# Variants of a helical minibinder against the ATP synthase epsilon chain

The starting design was a 65-residue, three-helix minibinder set against the ATP synthase epsilon chain from Balneolaceae. Every structure and every effect on binding described here was computed, not measured.

Target sequence: MKNQQMHLKIMVPERIITEVDADKIIAEAYNGFFCLKPKHIDFTAALKRGILYYYSNNDEQIIAIDKGILVKCGANVSVSVLNAIRGENLNEIEQQVQVEFSKAQDLEEASVQALKNLEAELVQHFVDLQKKESIL

Starting design: PSEEEKKLLEEQKKLAKELLEEFVEESENKEEMKKPEKKFNEALDKVKDEESFFQLLFAIIRFLN

Backbone model:
């Protein structure tokens, strides 16, 4: 059973959006669209803002995603994205994306400098976590 | 964490490093990205659990912007 499906986990910074078994995943990386099936070799991609499709028992599911990273290790597929919106169809998703991602765009412009500082702060934070684990 | 989880985490860290290196190499600002890349790689080496790994990935995603 595990060799016939992928274990897909889609995450945003605050929580896991979905965790399901899927037999096919389609998304767009910066170098084009790709399709993952269970026997696909290990794979990683930087994802563009767009639609991620996944298929489970012949059911197509769609999720609008913002920028992110997909990592496939064997049957395990992790999708880490800055934002994600589920929808029933492309029209519904497109309307929600224009509202939600437009709000994020305004914040993104104001936070470009803060983002560079946050990167350094997050790296230092992970270093500090390692020190705490060593002491305990 | 189980041996399977530790093995998976190490493979994910390797793939993340490869993605980051590829993105930096193709960047127009390659020289400016070398120092952040080194710091992300050092942090990836020290990650020991899945939660910490994904939080570091989100920082990398913002950097790749």
């Amino acid at each position: 059973m595990k060799n016939q499906q992928m274990h897909l986990k889609i995450m945003v910074p605050e929580r896991i959006i979905t965790e399901v078994d899927a037999d096919k995943i389609i998304a767009e990386a910066y170098n084009g669209f790709f399709c993952l099936k269970p026997k696909h070799i290990d794979f990683t991609a930087a994802l563009k803002r767009g639609i991620l499709y996944y298929y489970s028992n012949n059911d197509e599911q769609i999720i609008a995603i913002d920028k992110g990273i997909l990592v496939k290790c064997g049957a395990n597929v992790s999708v880490s994205v800055l934002n994600a919106i589920r929808g029933e169809n492309l029209n519904e998703i497109e309307q929600q994306v224009q509202v939600e991602f437009s709000k994020a765009q305004d914040l993104e412009e104001a936070s470009v400098q803060a983002l560079k500082n946050l990167e350094a702060e997050l790296v230092q934070h992970f270093v500090d976590l390692q020190k705490k684990e060593s002491i305990l | 964490p189980s041996e399977e989880e530790k093995k998976l985490l190490e493979e994910q860290k390797k793939l993340a490093k490869e993605l980051l290196e590829e993105f930096v190499e193709e960047s127009e600002n390659k020289e400016e990205m070398k120092k952040p890349e080194k710091k992300f790689n050092e942090a990836l080496d020290k990650v020991k659990d899945e939660e910490s790994f994904f939080q570091l990935l989100f920082a990398i995603i913002r950097f790749l912007n």

Binder helices 1 and 3 lay across the target's strands. From helix 1, Leu8, Gln12, Leu15 and Leu19 covered a patch that included target Thr44, Ile69, Val71 and Cys73, while Glu11 sat near target Asp42. From helix 3, Glu50 formed a salt bridge with target Lys9, and Phe54, Phe58 and Ile61 covered the surface around target Met11, Ser80 and Leu82. On a target helix, Val123 met binder Phe40, and Phe126 met binder Ser52, Gln55 and Leu56.

Trial 1. F40M, in binder helix 2, underperformed the starting design in silico. Phe40 had rested against target Val123, whereas the methionine variant could not be placed reliably on the target. Methionine is also hydrophobic, so the loss may reflect a need for the ring's bulk and rigidity.

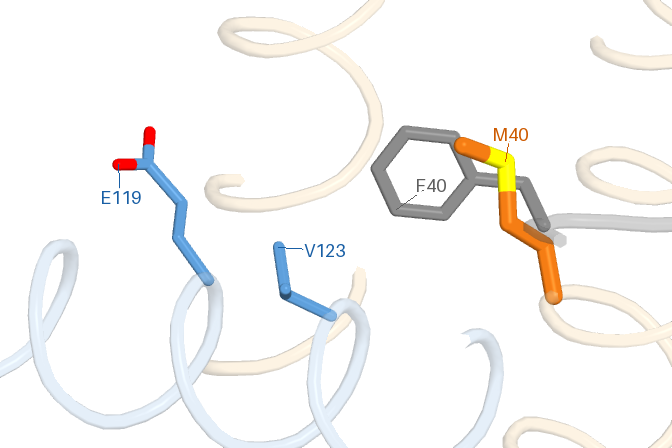
F40M near target Glu119 and Val123, with the old side chain gray, the new one orange and target residues blue, as in all the close-ups. Only one of the repeated predictions is pictured each time, with dashes for its possible hydrogen bonds; the description keeps to bonds found in a majority of the models.

Trial 2. F40R made the design far less likely to bind, by the model. It put a charge where the ring had met target Val123, and no dependable pose emerged. Arginine probably suited this nonpolar neighbor even less than methionine did, and Phe40 stayed.

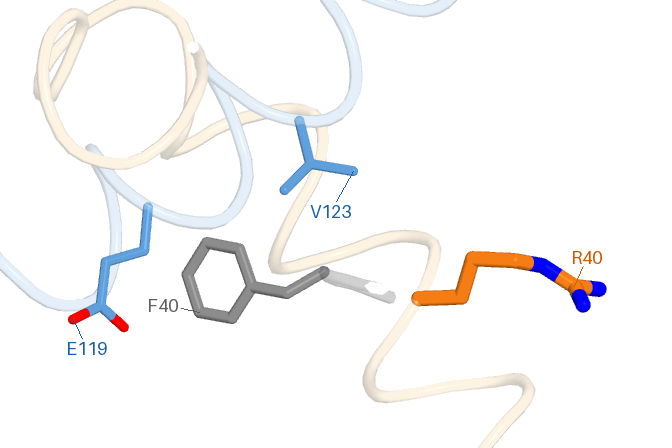
F40R, with the variant laid onto the earlier design's pose, beside target Glu119 and Val123.

Trial 3. Q55V, in helix 3, was computed to be unfavorable. Gln55 had lain against target Phe126, and with valine the binder's placement became uncertain. Valine is shorter, lacks the polar amide and is less at home in a helix, any of which could have contributed.

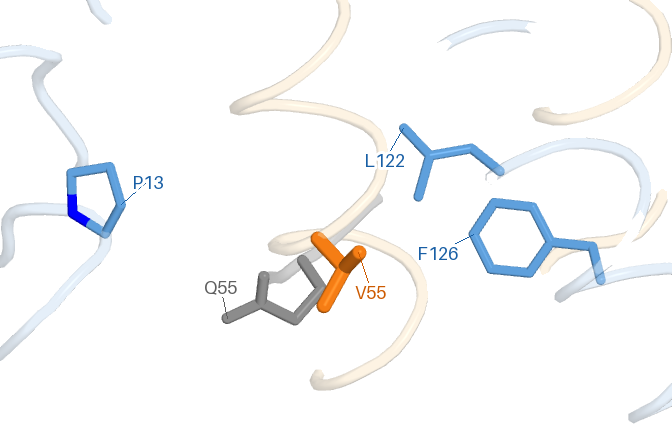
Q55V with target Pro13, Leu122 and Phe126.

Trial 4. E11K, in helix 1, was predicted to improve binding greatly and became the running best. Glu11 had held a negative charge near Asp42 in a target loop. Lys11 only grazed Asp42 and Cys73, while binder Ala59 gained contact with target Phe126. The likeliest explanation is that repulsion gave way to attraction, which can act without tight packing.

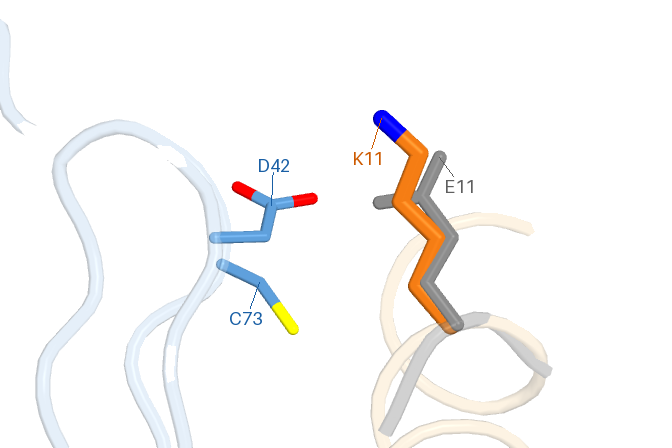
E11K beside target Asp42 and Cys73.

Trial 5. I61W, in helix 3, underperformed the new running best by a wide margin in silico. Ile61 had nestled among target Gly68, Ile69, Ser80 and Leu82, but the tryptophan variant found no convincing position. Its large ring system was probably too bulky for a spot so close to the target's strands.

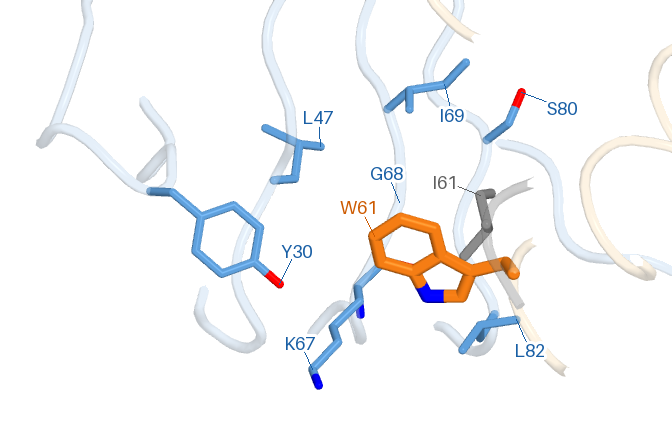
I61W amid target residues including Gly68, Ile69, Ser80 and Leu82.

Trial 6. I61M was computed to be strongly unfavorable. Isoleucine's fit around target Gly68 and Ile69 again gave way to an uncertain pose. Because methionine is nonpolar and similar in volume, the result suggests that this site depended on isoleucine's compact, branched shape.

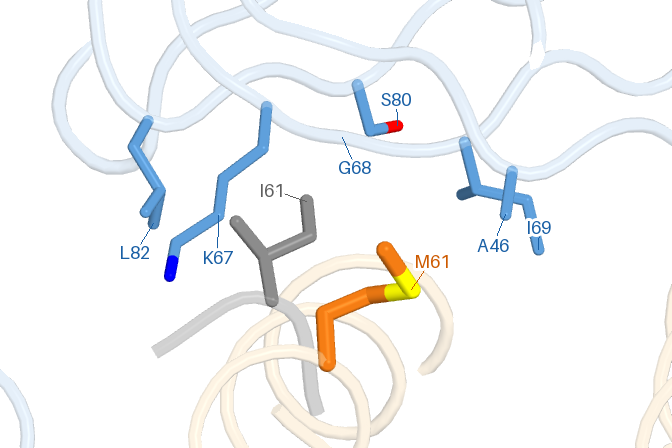
I61M with target Ala46, Lys67, Gly68, Ile69, Ser80 and Leu82.

Trial 7. F63W, near the end of helix 3, left predicted binding about the same and was not kept. Phe63 had touched target Glu119 in the starting design but had no steady partner in the running best. Trp63 lay against Glu119 and hydrogen-bonded to it, while binder Ala59 lost target Phe126. The gain and loss may have offset each other.

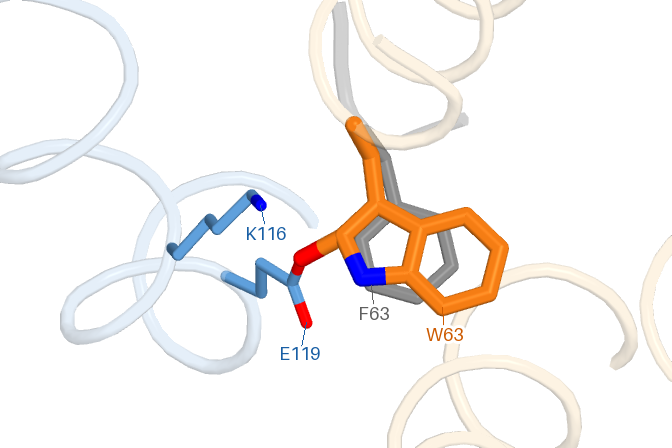
F63W near target Lys116 and Glu119.

Trial 8. E51D, early in helix 3, was computed to be roughly neutral, so Glu51 remained. Neither acidic residue held a steady contact with the target, which may explain the tolerance. Elsewhere, binder Leu19 and Lys46 picked up target Ala46 and Val127, respectively, while binder Leu8 lost Asn76 and Ala59 lost Phe126.

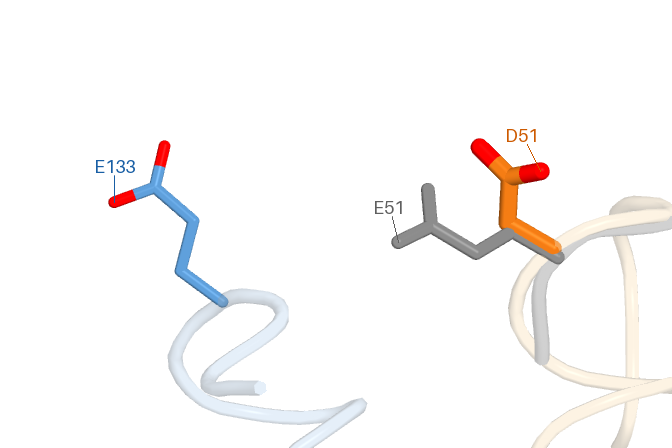
E51D with target Glu133.

Trial 9. Q55L was predicted to impair binding severely. In the running best, Gln55 only brushed target Pro13 and Phe126, yet the leucine variant had no trustworthy pose. Such light contacts do not explain so large a loss. Leucine forms helices readily, so the missing amide is a more plausible link with the valine result than helix stability is.

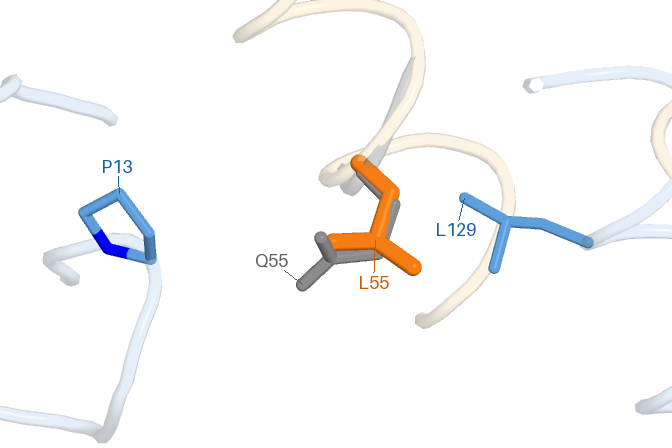
Q55L, with the variant laid onto the earlier design's pose, near target Pro13 and Leu129.

Trial 10. With K11A, the design was far less likely to bind, by the model. Lysine's slight contact with target Asp42 and Cys73 was replaced by a complex too uncertain to interpret. Alanine also avoids the original repulsion, so removing the acid was apparently not enough. Lysine's positive charge, its reach or both seem to have mattered.

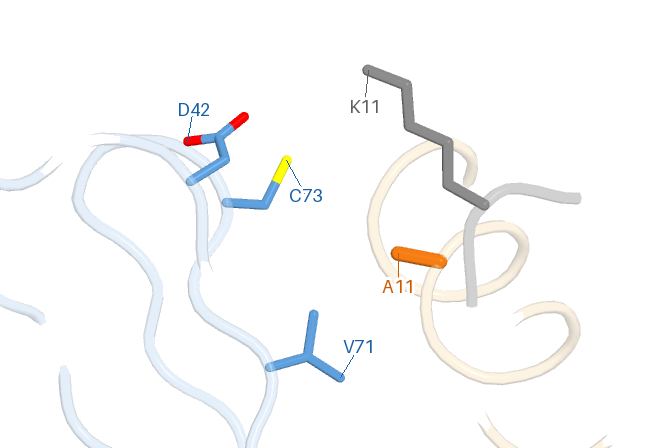
K11A beside target Asp42, Val71 and Cys73.

Trial 11. E50R, at the start of helix 3, was computed to be highly unfavorable. Glu50 had paired with Lys9 on a target strand, and the arginine variant could not be positioned with confidence. Reversing the charge presumably turned a salt bridge into a repulsion.

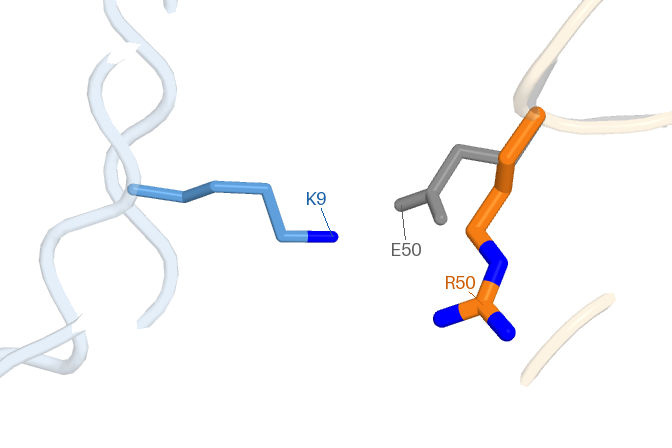
E50R, with the variant laid onto the earlier design's pose, beside target Lys9.

Trial 12. A16V, in helix 1, outperformed the running best in silico and was carried forward with E11K. Ala16 had made no steady target contact, whereas Val16 just reached Val71. At target Ile69, binder Leu64 came into contact as Leu57 withdrew, and binder Ala59 left target Phe126. A little extra nonpolar bulk may have filled spare room and adjusted how the helices sat.

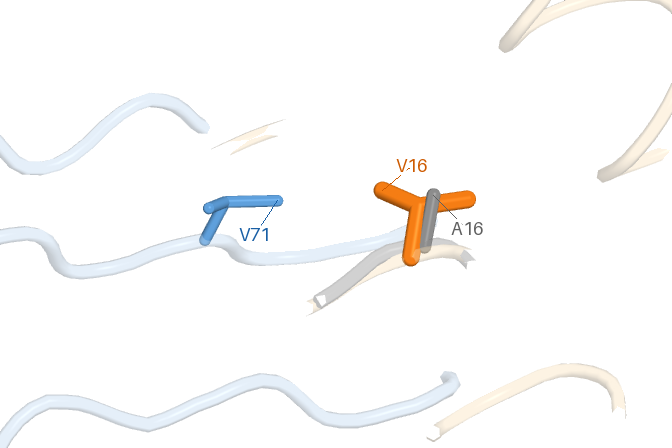
A16V next to target Val71.

Trial 13. I61Q was predicted to impair binding sharply relative to the new running best. Gln61 kept isoleucine's contacts with target Lys67, Gly68, Ile69 and Leu82 but lost Ser80, and the binder shifted. New contacts elsewhere, including a salt bridge from binder Lys46 to target Asp128, did not compensate. Glutamine lacks isoleucine's shape, and its amide was probably costly to bury beside nonpolar side chains.

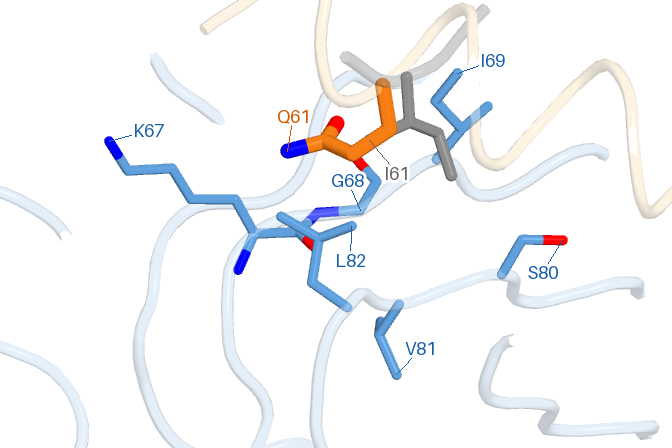
I61Q among target Lys67, Gly68, Ile69, Ser80, Val81 and Leu82.

Trial 14. F58K, in the middle of helix 3, underperformed heavily in silico. Phe58 had spread across target Met11, Val12, Pro13, Ser80 and Val81, of which Lys58 retained only Pro13. The pose moved, with binder Phe54 leaving target Ser78 for Val12, Pro13 and Ser80, while binder Ile61 lost Ser80 and Arg62 lost Leu82. A slender, charged chain was apparently a poor substitute for a broad ring on this largely hydrophobic patch.

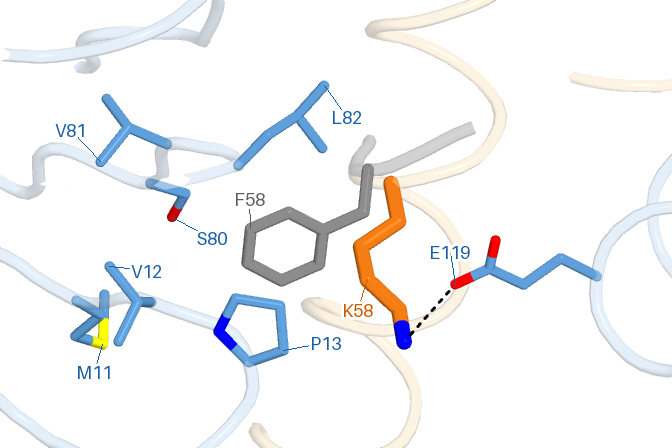
F58K with target residues including Met11, Val12, Pro13, Ser80 and Val81.

Trial 15. V16L made binding much less likely, by the model. Valine had lightly touched target Val71, whereas leucine pressed against Ile69. Binder Leu57 returned to Ile69 as Ile60 left it, and binder Ile61 lost target Lys67. Together with the alanine result, this suggests a narrow size preference, with leucine large enough to disturb the packing of helix 3.

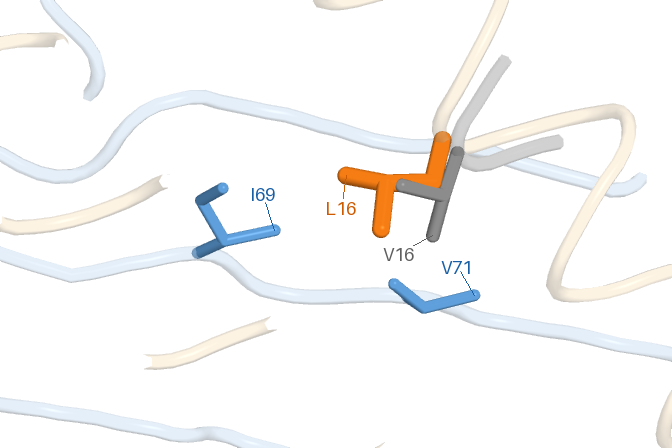
V16L beside target Ile69 and Val71.

Trial 16. Q12N, in helix 1, was computed to be unfavorable. Gln12 had sat against target Val71 and Cys73, which Asn12 scarcely reached. Binder Lys11 gained target Cys73, and binder Lys39 and Phe40 met target Ala120, but Ile60 and Ile61 lost target Ile69 and Lys67, respectively. Since the amide was retained, the shorter reach is the likely cause.

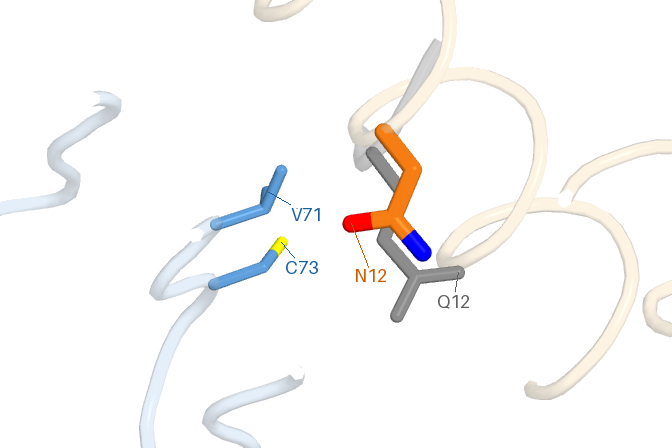
Q12N with target Val71 and Cys73.

Trial 17. R62K, in helix 3, performed about as well as the running best in silico and was not adopted. The pose shifted, but lysine leaned on target Leu82 as arginine had. Both have a long hydrocarbon stem, which may be all that contact required.

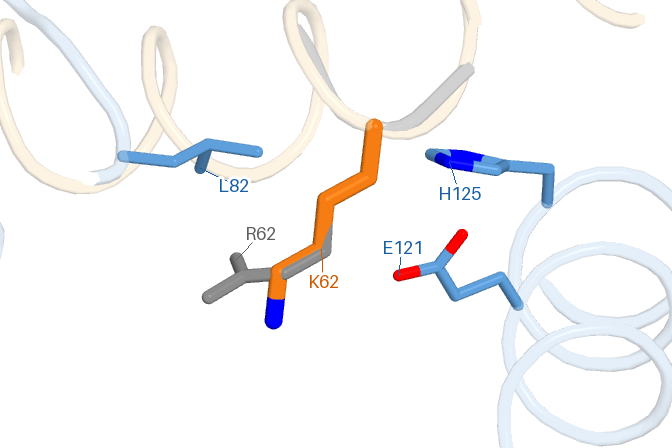
R62K, with the old binder laid onto the new pose, near target Leu82, Glu121 and His125.

Trial 18. L15M, in helix 1, made no appreciable difference to predicted binding, and Leu15 stayed. Methionine kept leucine's contacts with target Thr44 and Val71 and extended to Asp42, Phe43 and Cys73. Binder Lys11 gained a salt bridge to Asp42 and contact with Cys73, while binder Ile60 lost target Ile69. The wider contact brought no net gain, perhaps because a flexible side chain costs more to hold still.

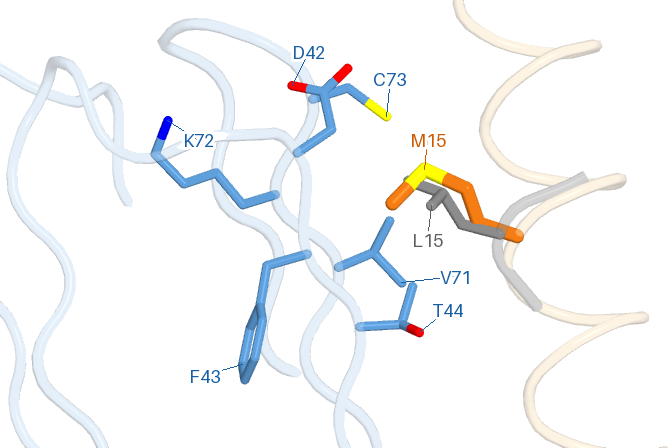
L15M among target Asp42, Phe43, Thr44, Val71, Lys72 and Cys73.

Trial 19. With L15K, the design was about as likely to bind as the running best, by the model, and the mutation was not retained. Lys15 also kept target Thr44 and Val71, adding Asp42 and Phe43. In the shifted pose, binder Lys11 met target Cys73 as Leu8 left it, and binder Asn65 hydrogen-bonded to target Tyr30. Lysine's stem probably stood in for leucine, with nearby Asp42 making its charge tolerable.

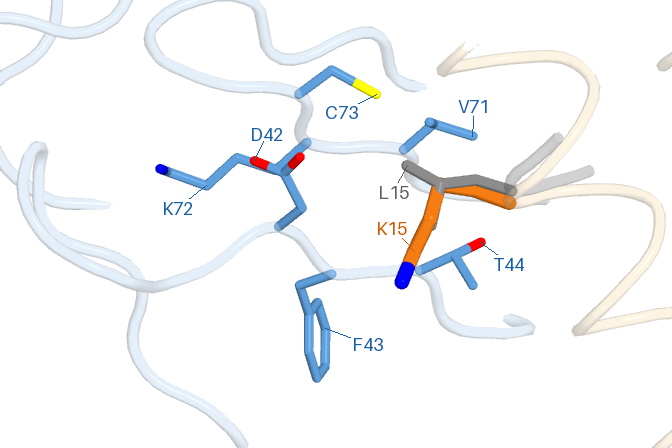
L15K among target Asp42, Phe43, Thr44, Val71, Lys72 and Cys73.

The overall best design carried E11K and A16V. It far outperformed the starting design in silico, and its interface was predicted with confidence.

Final design: PSEEEKKLLEKQKKLVKELLEEFVEESENKEEMKKPEKKFNEALDKVKDEESFFQLLFAIIRFLN

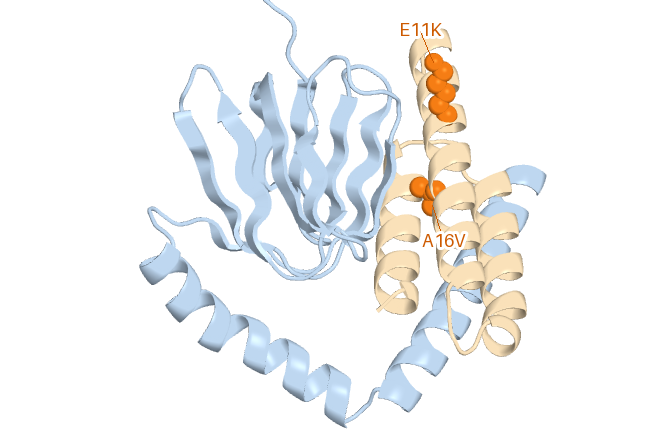
The whole final complex, with the target pale blue, the binder pale orange and the side chains changed by E11K and A16V as orange spheres.

The predictions favor a binder that covers the target's strands with closely fitted nonpolar side chains. On helix 3, that means the ring of Phe58 over target Met11, Val12 and Pro13, and Ile61 against target Gly68 and Ile69. Lysine at 58 and tryptophan, methionine or glutamine at 61 all carried large predicted costs. Binder Leu8, Leu19, Phe54, Ile60 and Leu64 also lined the final interface but were not varied. On helix 1, the model prefers glutamine's reach at 12 and valine's intermediate size at 16, both near target Val71.

The predictions also favor complementary charges, with binder Lys11 near target Asp42 and binder Glu50 paired with target Lys9. They argue against like charges at either site and against trimming Lys11 to alanine. They support keeping binder Phe40 and Gln55 too, although neither was among the steady contacts of the final complex. Binder positions 15, 51, 62 and 63 tolerated the substitutions tried, but added contacts there did not improve predicted binding.